User: The target is FlgN, a flagellar protein from Eubacteriales, best known as a chaperone for hook-filament junction proteins; the sequence may cover just one domain.
Target: MISQQVLSAASAAERQMYLALSEVEDLTQELAQAIDRQDQVSVRLFLSLRQEQINRLTEQKALLQHLCSQLPAESAALLQGILSGTPPSSCPEAEELSRQVERNRILLERVLRADLRSSQRLCGRDSFYGTR
The binder is an antibody Fv, with each chain numbered sequentially from its first residue.
Starting design: VH: EVQLQESGPSLVKPSQTLSLTCSVTGDSMDDKHDSWIRKFPGNKLEYMGYIDFDGIVDYHPSLKSRISITRDTSKNQYYLQLNSVTTEDTATYYCARNRLKYWGQGTSVTVSS VL: DIVLTQSPATLSVTPGDSVSLSCRASQSVRSNLHWYQQKSHESPRLLIKYIAKRISGIPSRFSGSGSGTDFTLSINSVETEDFGMYFCQQRYTLVTTFGGGTKLEIK

Backbone model:
């Protein structure tokens, strides 16, 4: 149903997303520490570096969407299901891709939780909508 | 405090498999990226590959056909296997954890008849 | 694959001298260029990340600069403890790579 060439391209994009998410996790930790010591120069630096990695994630997601758009409707639906973590049917040939998708979902949850804490700290200190 | 220690043979014959162990102590974090790096006699460093927190591996392309990185979380250890070694695999081998934040002391491996 | 070329291969200096170590990438690595130090009989340690950000505990005599493909590690007033190998590393690609290293040695 899905060719090995397509599966390899999707896997490569997911591995690039793993790299970017890992960088975002590290930079979010650096950001939290810089906020705690009130080092605004480092805060601006780490926000900028983190945004570069978020842009890489967006580029890889666009690449995956393009990859799906090049497939027949049935194959595209199957691949989209695999990439979202809810495949419509079993696809043994995509086992490695599914493991990479799950790894990235777990890592993304970790990153978002850490980012929420950093965002709350920033909002709570100087935000128009945060604390006082 | 996190400490890593490599262990394994210091001498391996050509065509055999090099097997090394990295023992980790002082680290309670389960979400780690565990790597092997080697330094050749000319002081050139080569990143060999990693195993992530979910067991997925990525290897240096030149080693992909003969390298294996595995982990035993119950022993707090991870492993390198390098098959079909030649004298060009003579190097100091390092394990490193948390995306090269923590390094072991290194273990010297000579491949010789 | 991104190749990092370090120069010179060896720098022989007297304590108190100031030096610059070069790292050139075969293509842009953006800000993802890092510097390691390895002293004799020790494992490598990270000195500077993201071009210029010193790791906590690294003396201010170490500084990094550059952009894109050309990067420099500077050591102002070299001390005896600074002798050893220096490596640049890029983490812009999935498989990280290191430069060939610069050996800093006593004249």
């Amino acid at each position: 149903m899905i060719s090995q060439q397509v599966l390899s391209a999707a896997s490569a994009a997911e591995r690039q997303m793993y790299l970017a998410l890992s960088e975002v996790e590290d930079l979010t930790q650096e950001l939290a520490q810089a906020i705690d010591r009130q080092d605004q120069v480092s805060v601006r630096l780490f926000l900028s570096l983190r945004q570069e990695q978020i842009n890489r994630l967006t580029e890889q997601k666009a690449l995956l969407q393009h990859l799906c758009s090049q497939l027949p409707a049935e194959s595209a639906a199957l691949l989209q299901g695999i990439l979202s973590g809810t495949p419509p049917s079993s696809c043994p040939e995509a086992e490695e891709l599914s493991r990479q998708v799950e790894r990235n979902r777990i890592l993304l949850e970790r990153v978002l939780r850490a980012d929420l804490r950093s965002s709350q700290r920033l909002c709570g200190r100087d935000s128009f909508y945060g604390t006082r | 405090e996190v400490q890593l220690q490599e262990s394994g043979p210091s001498l391996v014959k050509p065509s055999q498999t090099l097997s090394l162990t990295c023992s980790v102590t002082g680290d309670s974090m389960d979400d780690k990226h565990d790597s092997w790096i080697r330094k050749f006699p000319g002081n050139k460093l080569e990143y060999m590959g990693y195993i992530d927190f979910d067991g997925i591996v990525d290897y240096h392309p030149s080693l992909k056909s003969r390298i294996s990185i595995t982990r035993d979380t119950s022993k707090n250890q991870y492993y390198l296997q390098l098959n079909s070694v030649t004298t060009e695999d003579t190097a100091t081998y390092y394990c490193a954890r948390n995306r090269l934040k923590y390094w072991g002391q290194g273990t010297s491996v000579t491949v010789s008849s | 694959d991104i190749v990092l070329t370090q120069s010179p291969a060896t720098l022989s200096v007297t304590p108190g001298d100031s030096v610059s170590l070069s790292c050139r990438a075969s293509q842009s690595v953006r800000s993802n260029l890092h510097w390691y130090q390895q002293k004799s009989h020790e494992s490598p340690r990270l000195l500077i990340k993201y071009i210029a950000k010193r790791i906590s505990g690294i003396p201010s005599r170490f500084s990094g600069s550059g952009s894109g493909t050309d990067f420099t590690l500077s050591i102002n007033s070299v001390e005896t403890e600074d002798f050893g190998m220096y490596f640049c590393q890029q983490r812009y690609t999935l498989v990280t790579t290191f430069g060939g290293g610069t050996k800093l040695e006593i004249k």
What does the site look like?

Reply: It is a helical surface of mixed character. Acidic residues (Glu23, Glu25, Asp26, Glu30) lie near basic ones (Arg15, Arg37, Arg56, Arg103, Arg110), with Tyr18, Leu27, Phe46, Leu49 and Ile106 offering greasier patches. In the starting model, heavy CDR-H2 sits around the target's Arg103, while heavy Arg99 and light Arg91 both form salt bridges with its Glu23 and Asp26. Structures and effects alike are model-based predictions, none of them tested experimentally. Each round modifies the working design, which changes only when a variant comes out ahead.

User: Round one combines heavy Arg99Asn with light Asn32Tyr/Tyr50Asp/Lys53Thr. What is at stake?

Reply: Heavy Arg99, in CDR-H3, bridges the target's Glu23 and Asp26 and touches its Ser22. Light Tyr50 hydrogen-bonds to Glu23 and rests on Leu27 and Leu49. Light Lys53 hydrogen-bonds to Ser42 and touches Phe46, but lies near the like-charged Arg37. Light Asn32 only grazes the target.

The set comes out behind in the prediction, so the starting design remains the working design. Asn99 keeps only a hydrogen bond to the target's Ser22, and light Asp50 and Thr53 find no lasting contact; light Tyr32 does gain Arg56. Losing a positive charge opposite acidic residues is a likely cause, though four changes came together.

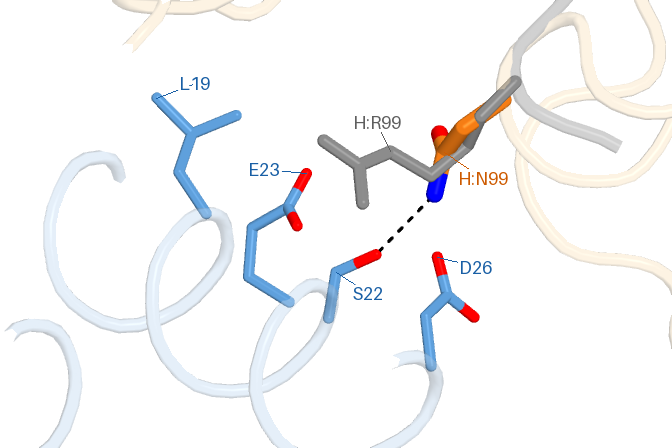
Heavy Arg99Asn near the target's Leu19, Ser22, Glu23 and Asp26, with the old side chain gray, the new one orange and the target blue. These views use one predicted model apiece and draw its polar contacts as dashes; some don't hold up in repeat predictions, and the text doesn't count them.

User: Next, heavy Asp31Tyr/Tyr50Pro/Phe53Tyr with light Lys49Arg?

Reply: Heavy Asp31 (CDR-H1) bridges the target's Arg110, and heavy Phe53 (CDR-H2) lies against Arg103 and Ile106. Heavy Tyr50 makes only marginal contact. Light Lys49, a framework residue, bridges Glu30.

By the score this variant is far inferior, and the working design stands. All three new heavy residues lack a stable target contact, whereas light Arg49 bridges both Asp26 and Glu30. The gain on the light side probably can't offset what the heavy chain gives up, including its charge pair with Arg110.

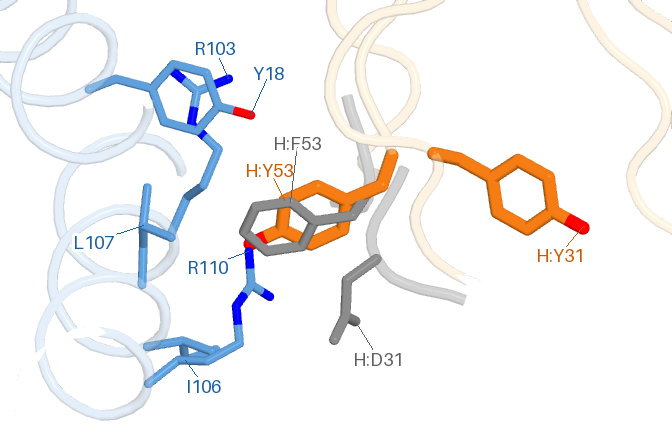
Heavy Asp31Tyr and Phe53Tyr, with the target's Tyr18, Arg103, Ile106, Leu107 and Arg110.

User: And heavy Asp31Gln/Asp52Trp with light Lys49Arg/Tyr92Arg?

Reply: Heavy Asp31 pairs with the target's Arg110, and heavy Asp52 bridges Arg103 while touching Tyr18. Light Lys49 bridges Glu30. Light Tyr92, in CDR-L3, lies on Arg56 and hydrogen-bonds to it through its backbone.

The predicted effect is strongly negative; nothing is carried forward. Gln31 loses its partner, Trp52 moves onto the target's Arg15 and Tyr18, and light Arg92 merely grazes Gln16 and Arg56. Light Arg49 keeps the Glu30 bridge. One plausible reason is that two negative charges facing target arginines have gone.

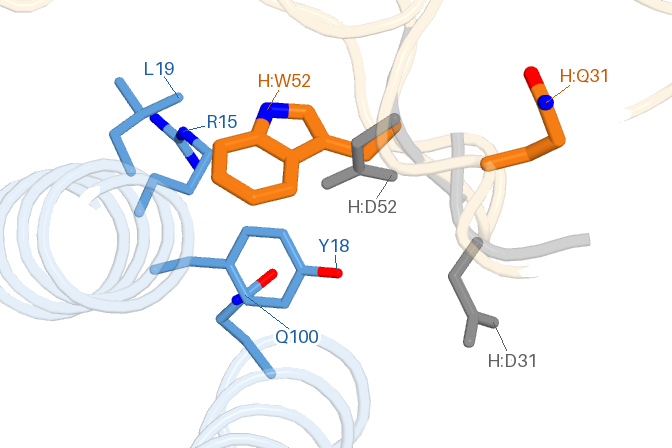
Heavy Asp31Gln and Asp52Trp near the target's Arg15, Tyr18, Leu19 and Gln100, with the old binder laid onto the new pose.

User: Round four has heavy Phe53Trp/Ile56Phe and light Arg30Tyr/Lys53Met. What did those residues do?

Reply: Heavy Phe53 covers the target's Arg103 and Ile106; heavy Ile56 touches Arg99, Gln100 and Arg103. Light Arg30, in CDR-L1, hardly meets Glu52. Light Lys53 is the lysine beside Arg37.

This set is predicted to improve binding and becomes the working design. Trp53 lies on the target's Arg103 and Leu107, Phe56 on Glu96, Gln100 and Arg103, light Tyr30 on Glu52, and light Met53 on Glu30 and Phe46. Heavy Arg99 and light Arg91 lose their bridges to Asp26, so the gain has a cost. Removing the like charge near Arg37 may help, but the round can't isolate it.

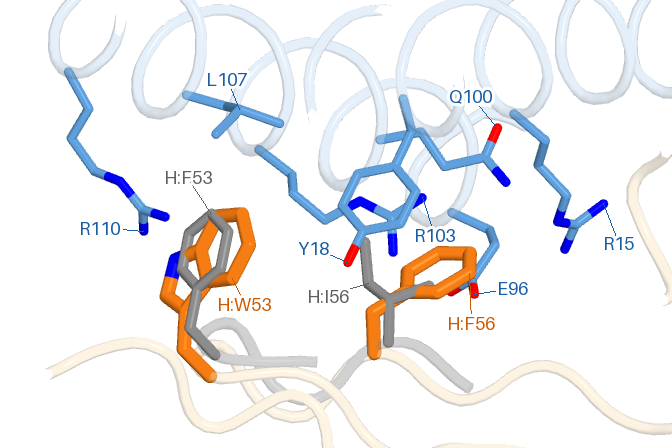
Heavy Phe53Trp and Ile56Phe, with the target's Arg15, Tyr18, Glu96, Gln100, Arg103, Leu107 and Arg110.

User: From there, heavy Asp52Asn with light Tyr30Phe/Ser31Asp/Leu94Lys?

Reply: Heavy Asp52 now hydrogen-bonds to the target's Tyr18 and bridges Arg103. Light Tyr30 lies on Glu52, light Ser31 hydrogen-bonds to Glu52, and light Leu94 touches Arg15 and Leu19.

The prediction shows essentially no change, so the working design is kept. Asn52 retains the Tyr18 hydrogen bond but not the bridge; Phe30 still covers the target's Glu52; Asp31 swaps its hydrogen bonds for contact with Leu45; Lys94 keeps only Leu19. The whole pose shifts, and the contacts don't explain why the sum is neutral.

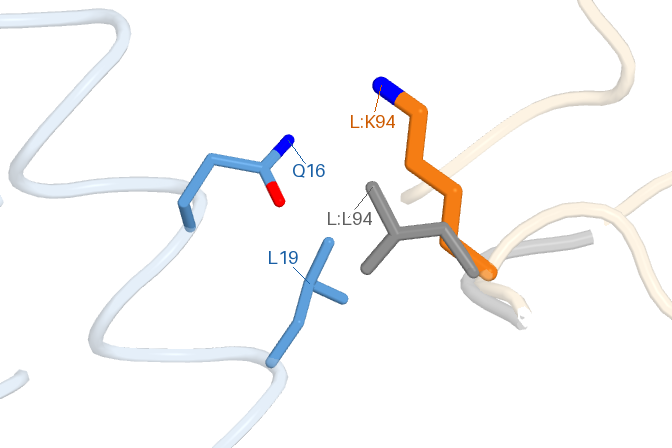
Light Leu94Lys beside the target's Gln16 and Leu19, with the old binder laid onto the new pose.

User: What about heavy Arg99Glu with light Tyr50Arg?

Reply: Heavy Arg99 bridges the target's Glu23 and hydrogen-bonds to the backbone of Ser22. Light Tyr50, in CDR-L2, hydrogen-bonds to Glu23 and Asp26 and rests on Leu27 and Leu49.

The pair falls far behind in the prediction and is dropped. Heavy Glu99 now sits near the target's Glu23, like charge against like, which is the probable problem. Light Arg50 does bridge Glu23 and Asp26, yet that doesn't rescue the variant.

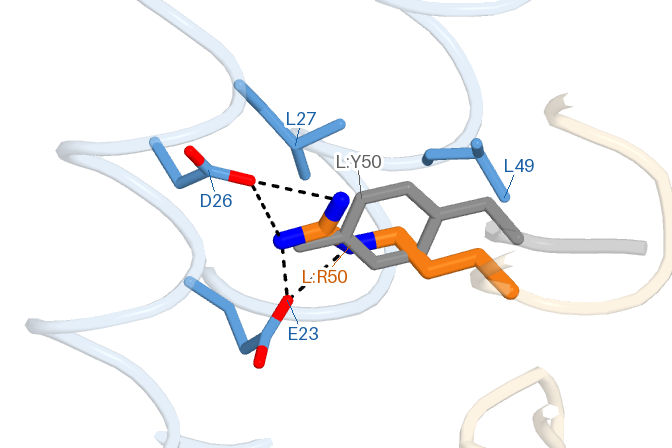
Light Tyr50Arg, with the target's Glu23, Asp26, Leu27 and Leu49.

User: Then heavy Trp53Gln/Val57Thr and light Met53Tyr/Leu94Glu?

Reply: Heavy Trp53 lies on the target's Arg103 and Leu107, while heavy Val57 has no lasting contact. Light Met53 touches Glu30 and Phe46, and light Leu94 touches Arg15 and Leu19.

This version is superior by the score and is the new working design. Light Glu94 forms a salt bridge with the target's Arg15; light Tyr53 hydrogen-bonds to Arg37 and covers Leu45 and Phe46. Gln53 lies on Arg110, Thr57 grazes Arg99, and the unchanged heavy Asp54 now bridges Arg110. A negative charge opposite Arg15 is a reasonable part of the explanation, not a proven one.

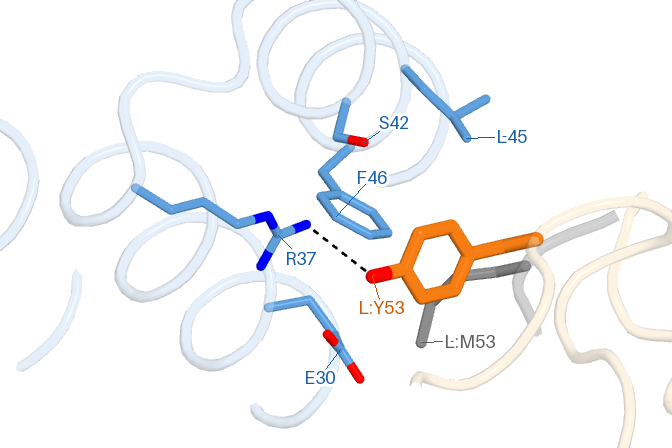
Light Met53Tyr, with the target's Glu30, Arg37, Ser42, Leu45 and Phe46.

User: Round eight is light only: Asn32Val/Thr93Ser.

Reply: Light Asn32 hydrogen-bonds to the target's Gln53, and light Thr93 brushes Leu19.

The predicted effect is positive, and both replacements are carried forward. Val32 gives up the hydrogen bond and rests against the target's Glu23 instead, while Ser93 touches Leu19 as lightly as before. These contacts don't account clearly for the gain.

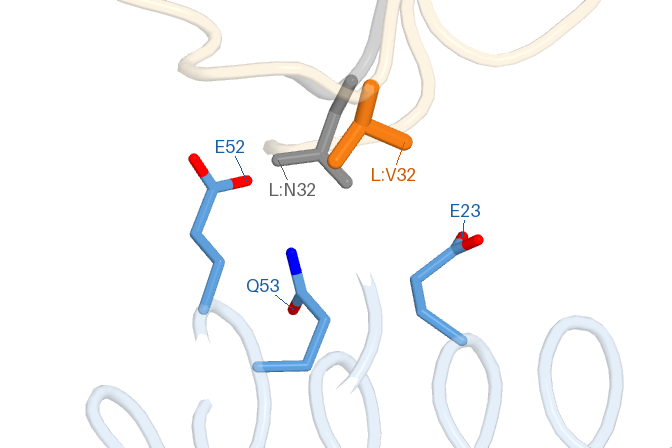
Light Asn32Val, with the target's Glu23, Glu52 and Gln53.

User: And heavy Asp31Gly with light Tyr30Phe/Tyr50Phe/Glu94Ile?

Reply: Heavy Asp31 now lies near the target's Glu25, an unfavorable like-charge pairing. Light Tyr30 covers Glu52, light Tyr50 hydrogen-bonds to Glu23 and Asp26, and light Glu94 bridges Arg15.

The combination is predicted to impair binding, and the working design holds. Gly31 touches nothing, and Phe30 keeps its place on the target's Glu52. Phe50 still covers Glu23, Leu27 and Leu49 but loses both hydrogen bonds; Ile94 contacts Arg15 and Gln16 without a bridge. The lost polar and charged partners offer a likely reason.

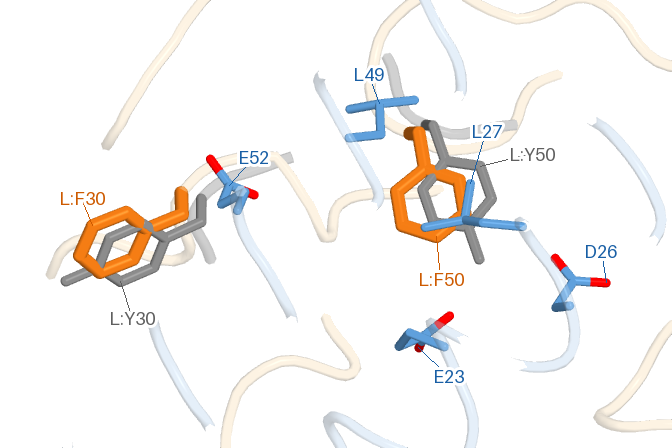
Light Tyr30Phe and Tyr50Phe, with the target's Glu23, Asp26, Leu27, Leu49 and Glu52.

User: Heavy Asp31Gly returns, with Phe56Ser and light Val32Ile/Tyr92Phe. What do the other three touch?

Reply: Heavy Phe56 covers the target's Arg103 and Ile106, light Val32 touches Glu23, and light Tyr92 lies on Arg56 with its backbone hydrogen bond.

The score is about level, so nothing is adopted. Ser56 hydrogen-bonds to the target's Arg103 but loses Ile106, while Ile32 and Phe92 reproduce the old contacts. Phe92 can do so, presumably, because it keeps the aromatic ring and the hydrogen bond never depended on the side chain.

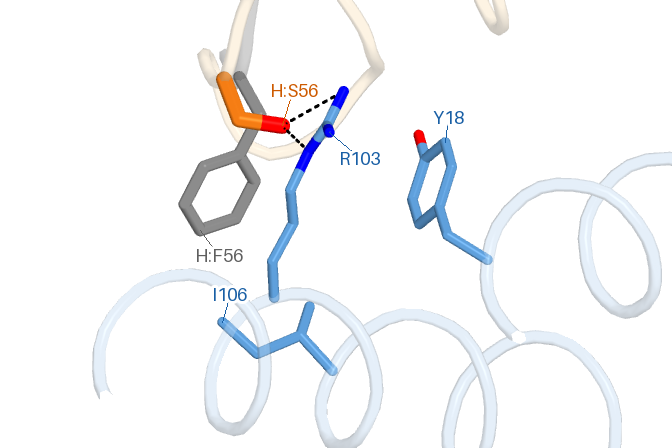
Heavy Phe56Ser, with the target's Tyr18, Arg103 and Ile106.

User: Now heavy Asp58Pro/Asn98Leu with light Tyr50Arg/Tyr92Thr?

Reply: Heavy Asp58 bridges the target's Arg103, and heavy Asn98 grazes Asp26 and Gln29. Light Tyr50 and Tyr92 hold their usual places on Glu23, Asp26 and Arg56.

It comes out behind, and the working design stays. Pro58 and Leu98 make no lasting contact, and Thr92 keeps only the backbone hydrogen bond to the target's Arg56. Light Arg50 again bridges Glu23 and Asp26. Loss of the negative charge facing Arg103 may contribute.

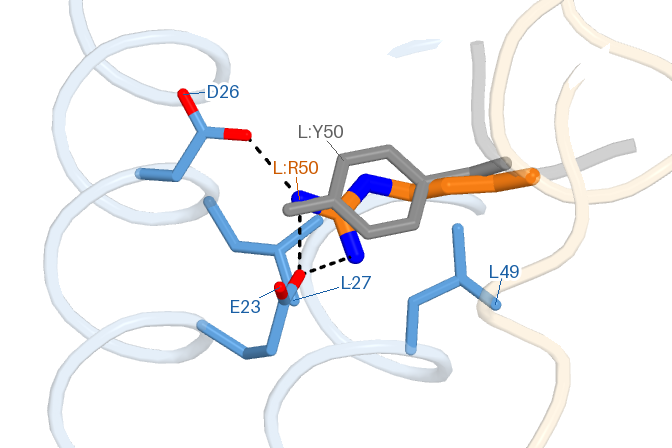
Light Tyr50Arg, with the target's Glu23, Asp26, Leu27 and Leu49.

User: Heavy Phe56Gly with light Ser31Ala/Tyr50Phe/Tyr53Met?

Reply: Heavy Phe56 lies on the target's Arg103 and Ile106. Light Ser31 hydrogen-bonds to Glu52, light Tyr50 to Glu23 and Asp26, and light Tyr53 to Arg37.

By the score the result is inferior, so all four are discarded. Gly56 and Ala31 make only slight contact. Phe50 keeps its nonpolar neighbors without the hydrogen bonds, and Met53 touches the target's Glu30 and Phe46 but not Arg37. The shared loss of polar contacts on the light chain is a fair suspect.

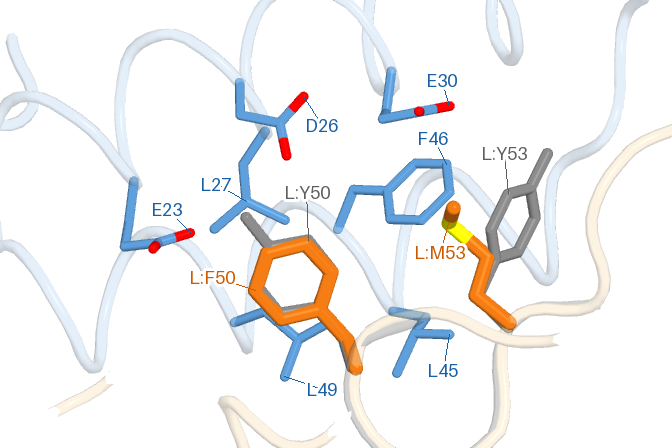
Light Tyr50Phe and Tyr53Met, with the target's Glu23, Asp26, Leu27, Glu30, Leu45, Phe46 and Leu49.

User: Heavy Asp54Glu/Arg99Ala with light Tyr53Phe/Ser93Lys?

Reply: Heavy Asp54 bridges the target's Arg110 and touches Ile106. Heavy Arg99 bridges Glu25, hydrogen-bonds to Ser22 and lies on Asp26. Light Tyr53 bonds to Arg37, and light Ser93 grazes Leu19.

The predicted effect is negative; the working design is unchanged. Glu54 keeps the target's Ile106 but not the bridge, Ala99 reaches nothing, Phe53 retains only Phe46, and Lys93 is still marginal. Removing Arg99's charge is the likeliest cost, though not an isolated one.

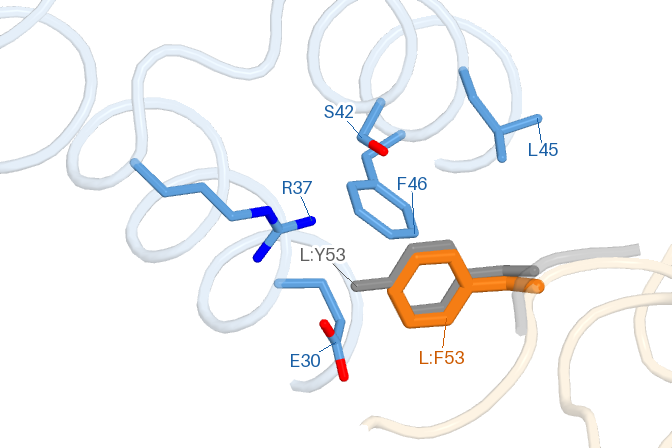
Light Tyr53Phe, with the target's Glu30, Arg37, Ser42, Leu45 and Phe46.

User: Just two this time, both heavy: Phe56Leu/Arg99Leu.

Reply: Phe56 covers the target's Arg103 and Ile106; Arg99 has the Glu25 bridge and Ser22 hydrogen bonds.

Binding is predicted to be heavily impaired, and neither change survives. Leu56 keeps only the target's Arg103, and Leu99 only Asp26. An apolar side chain can't replace a positive charge beside acidic residues, which probably matters here.

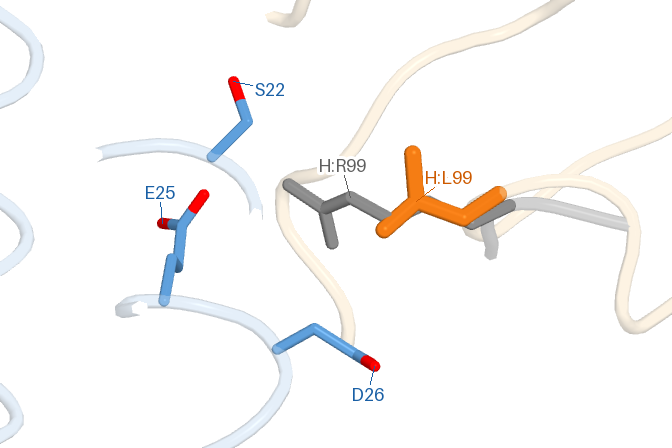
Heavy Arg99Leu, with the target's Ser22, Glu25 and Asp26.

User: Heavy Gln53Glu/Asp54Ile/Phe56Ile plus light Tyr30Gln?

Reply: Heavy Gln53 lies on the target's Arg110, which heavy Asp54 bridges. Heavy Phe56 covers Arg103 and Ile106, and light Tyr30 covers Glu52.

The outcome is roughly even, so the working design remains. Glu53 now bridges the target's Arg110, Ile54 lies on Arg103, and Ile56 on Arg99 and Arg103. Light Gln30 stays on Glu52 and hydrogen-bonds to Gln53. Glu53 may be making up for the charge lost at position 54.

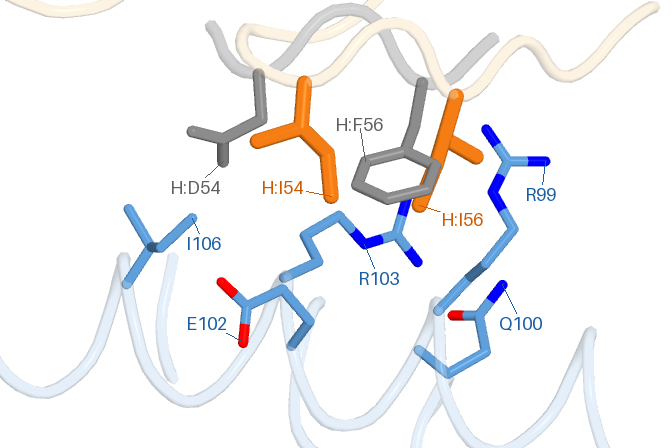
Heavy Asp54Ile and Phe56Ile near the target's Arg99, Gln100, Glu102, Arg103 and Ile106, with the old binder laid onto the new pose.

User: Heavy Asp31Met/Tyr50Leu/Asp54Glu with light Tyr53Ala?

Reply: Heavy Asp31 lies near the like-charged Glu25 of the target, heavy Tyr50 on Tyr18, and heavy Asp54 on Ile106 with its Arg110 bridge. Light Tyr53 covers Leu45 and Phe46 and bonds to Arg37.

Again there is no real difference by the score, and no update. Met31 makes no lasting contact, Leu50 only grazes the target's Arg103, and Glu54 keeps both of its partners this time. Ala53 retains just Phe46. Why so much lost contact costs so little isn't clear from the model.

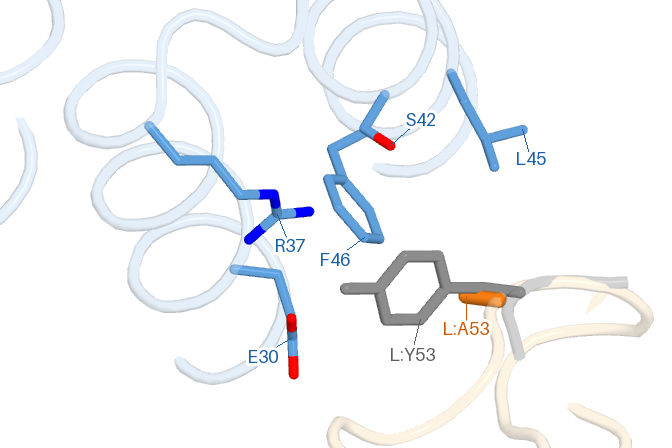
Light Tyr53Ala, with the target's Glu30, Arg37, Ser42, Leu45 and Phe46.

User: And heavy Asp54Tyr with light Glu94Leu?

Reply: Each old residue forms a salt bridge, heavy Asp54 with the target's Arg110 and light Glu94 with Arg15.

The pair comes out behind, leaving the working design as it was. Tyr54 lies on the target's Arg103 and Ile106, and Leu94 on Arg15, Gln16 and Leu19, so contact remains but both bridges vanish. That loss of charge pairing is the probable reason.

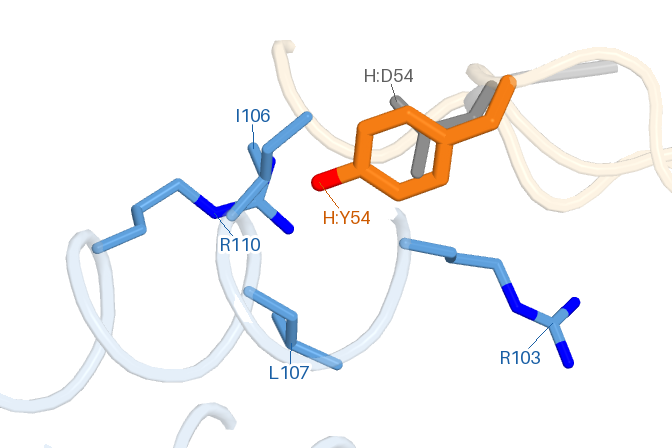
Heavy Asp54Tyr near the target's Arg103, Ile106, Leu107 and Arg110, with the old binder laid onto the new pose.

User: Which design finishes on top?

Reply: The one set in round eight, predicted to be far better than the start. It carries heavy Phe53Gln/Ile56Phe/Val57Thr and light Arg30Tyr/Asn32Val/Lys53Tyr/Thr93Ser/Leu94Glu.
Final design: VH: EVQLQESGPSLVKPSQTLSLTCSVTGDSMDDKHDSWIRKFPGNKLEYMGYIDQDGFTDYHPSLKSRISITRDTSKNQYYLQLNSVTTEDTATYYCARNRLKYWGQGTSVTVSS VL: DIVLTQSPATLSVTPGDSVSLSCRASQSVYSVLHWYQQKSHESPRLLIKYIAYRISGIPSRFSGSGSGTDFTLSINSVETEDFGMYFCQQRYSEVTTFGGGTKLEIK

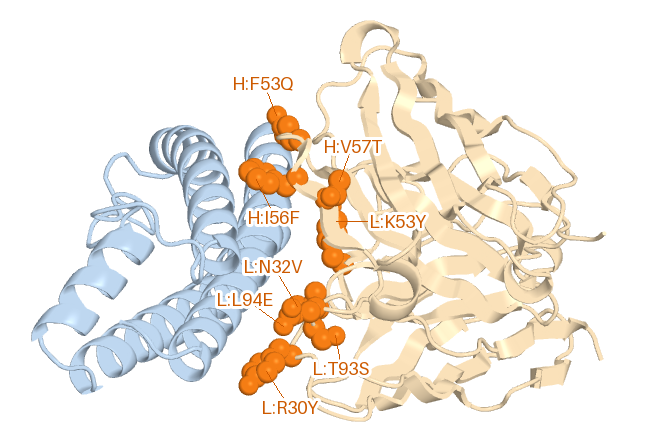
The whole final complex, target pale blue and binder pale orange, with the side chains that differ from the start as orange spheres.

User: So what does this target want from a binder?

Reply: The predictions favor matching charge to charge. Heavy Arg99 should stay positive against the target's Ser22, Glu23, Glu25 and Asp26: Asn, Glu, Ala and Leu all fall behind, always alongside other changes. Light 94 favors Glu facing Arg15; Ile and Leu in its place do worse in mixed sets, though Lys for the earlier Leu was neutral. Around Arg103 and Arg110, acids at heavy 52, 54 and 58 look useful, but position 54 has some slack, especially with Glu at 53.

Light Tyr50 looks best left alone. It joins hydrogen bonds to Glu23 and Asp26 with contact on Leu27 and Leu49, and every set with Asp, Arg or Phe there loses ground. Light 92 favors an aromatic ring on Arg56: Phe is tolerated, while sets with Arg or Thr fall behind. Light 53 suits Tyr near Arg37 and Phe46, although Ala in a neutral set warns against calling it essential.

Heavy 56 is more forgiving, with Phe, Ser and Ile all workable but Gly and Leu appearing in losing sets. Light 32 accepts small apolar side chains, Val or Ile. Above all, avoid acidic or apolar residues at heavy 99, and don't assume that a new salt bridge, such as light Arg50's, makes up for what it replaces.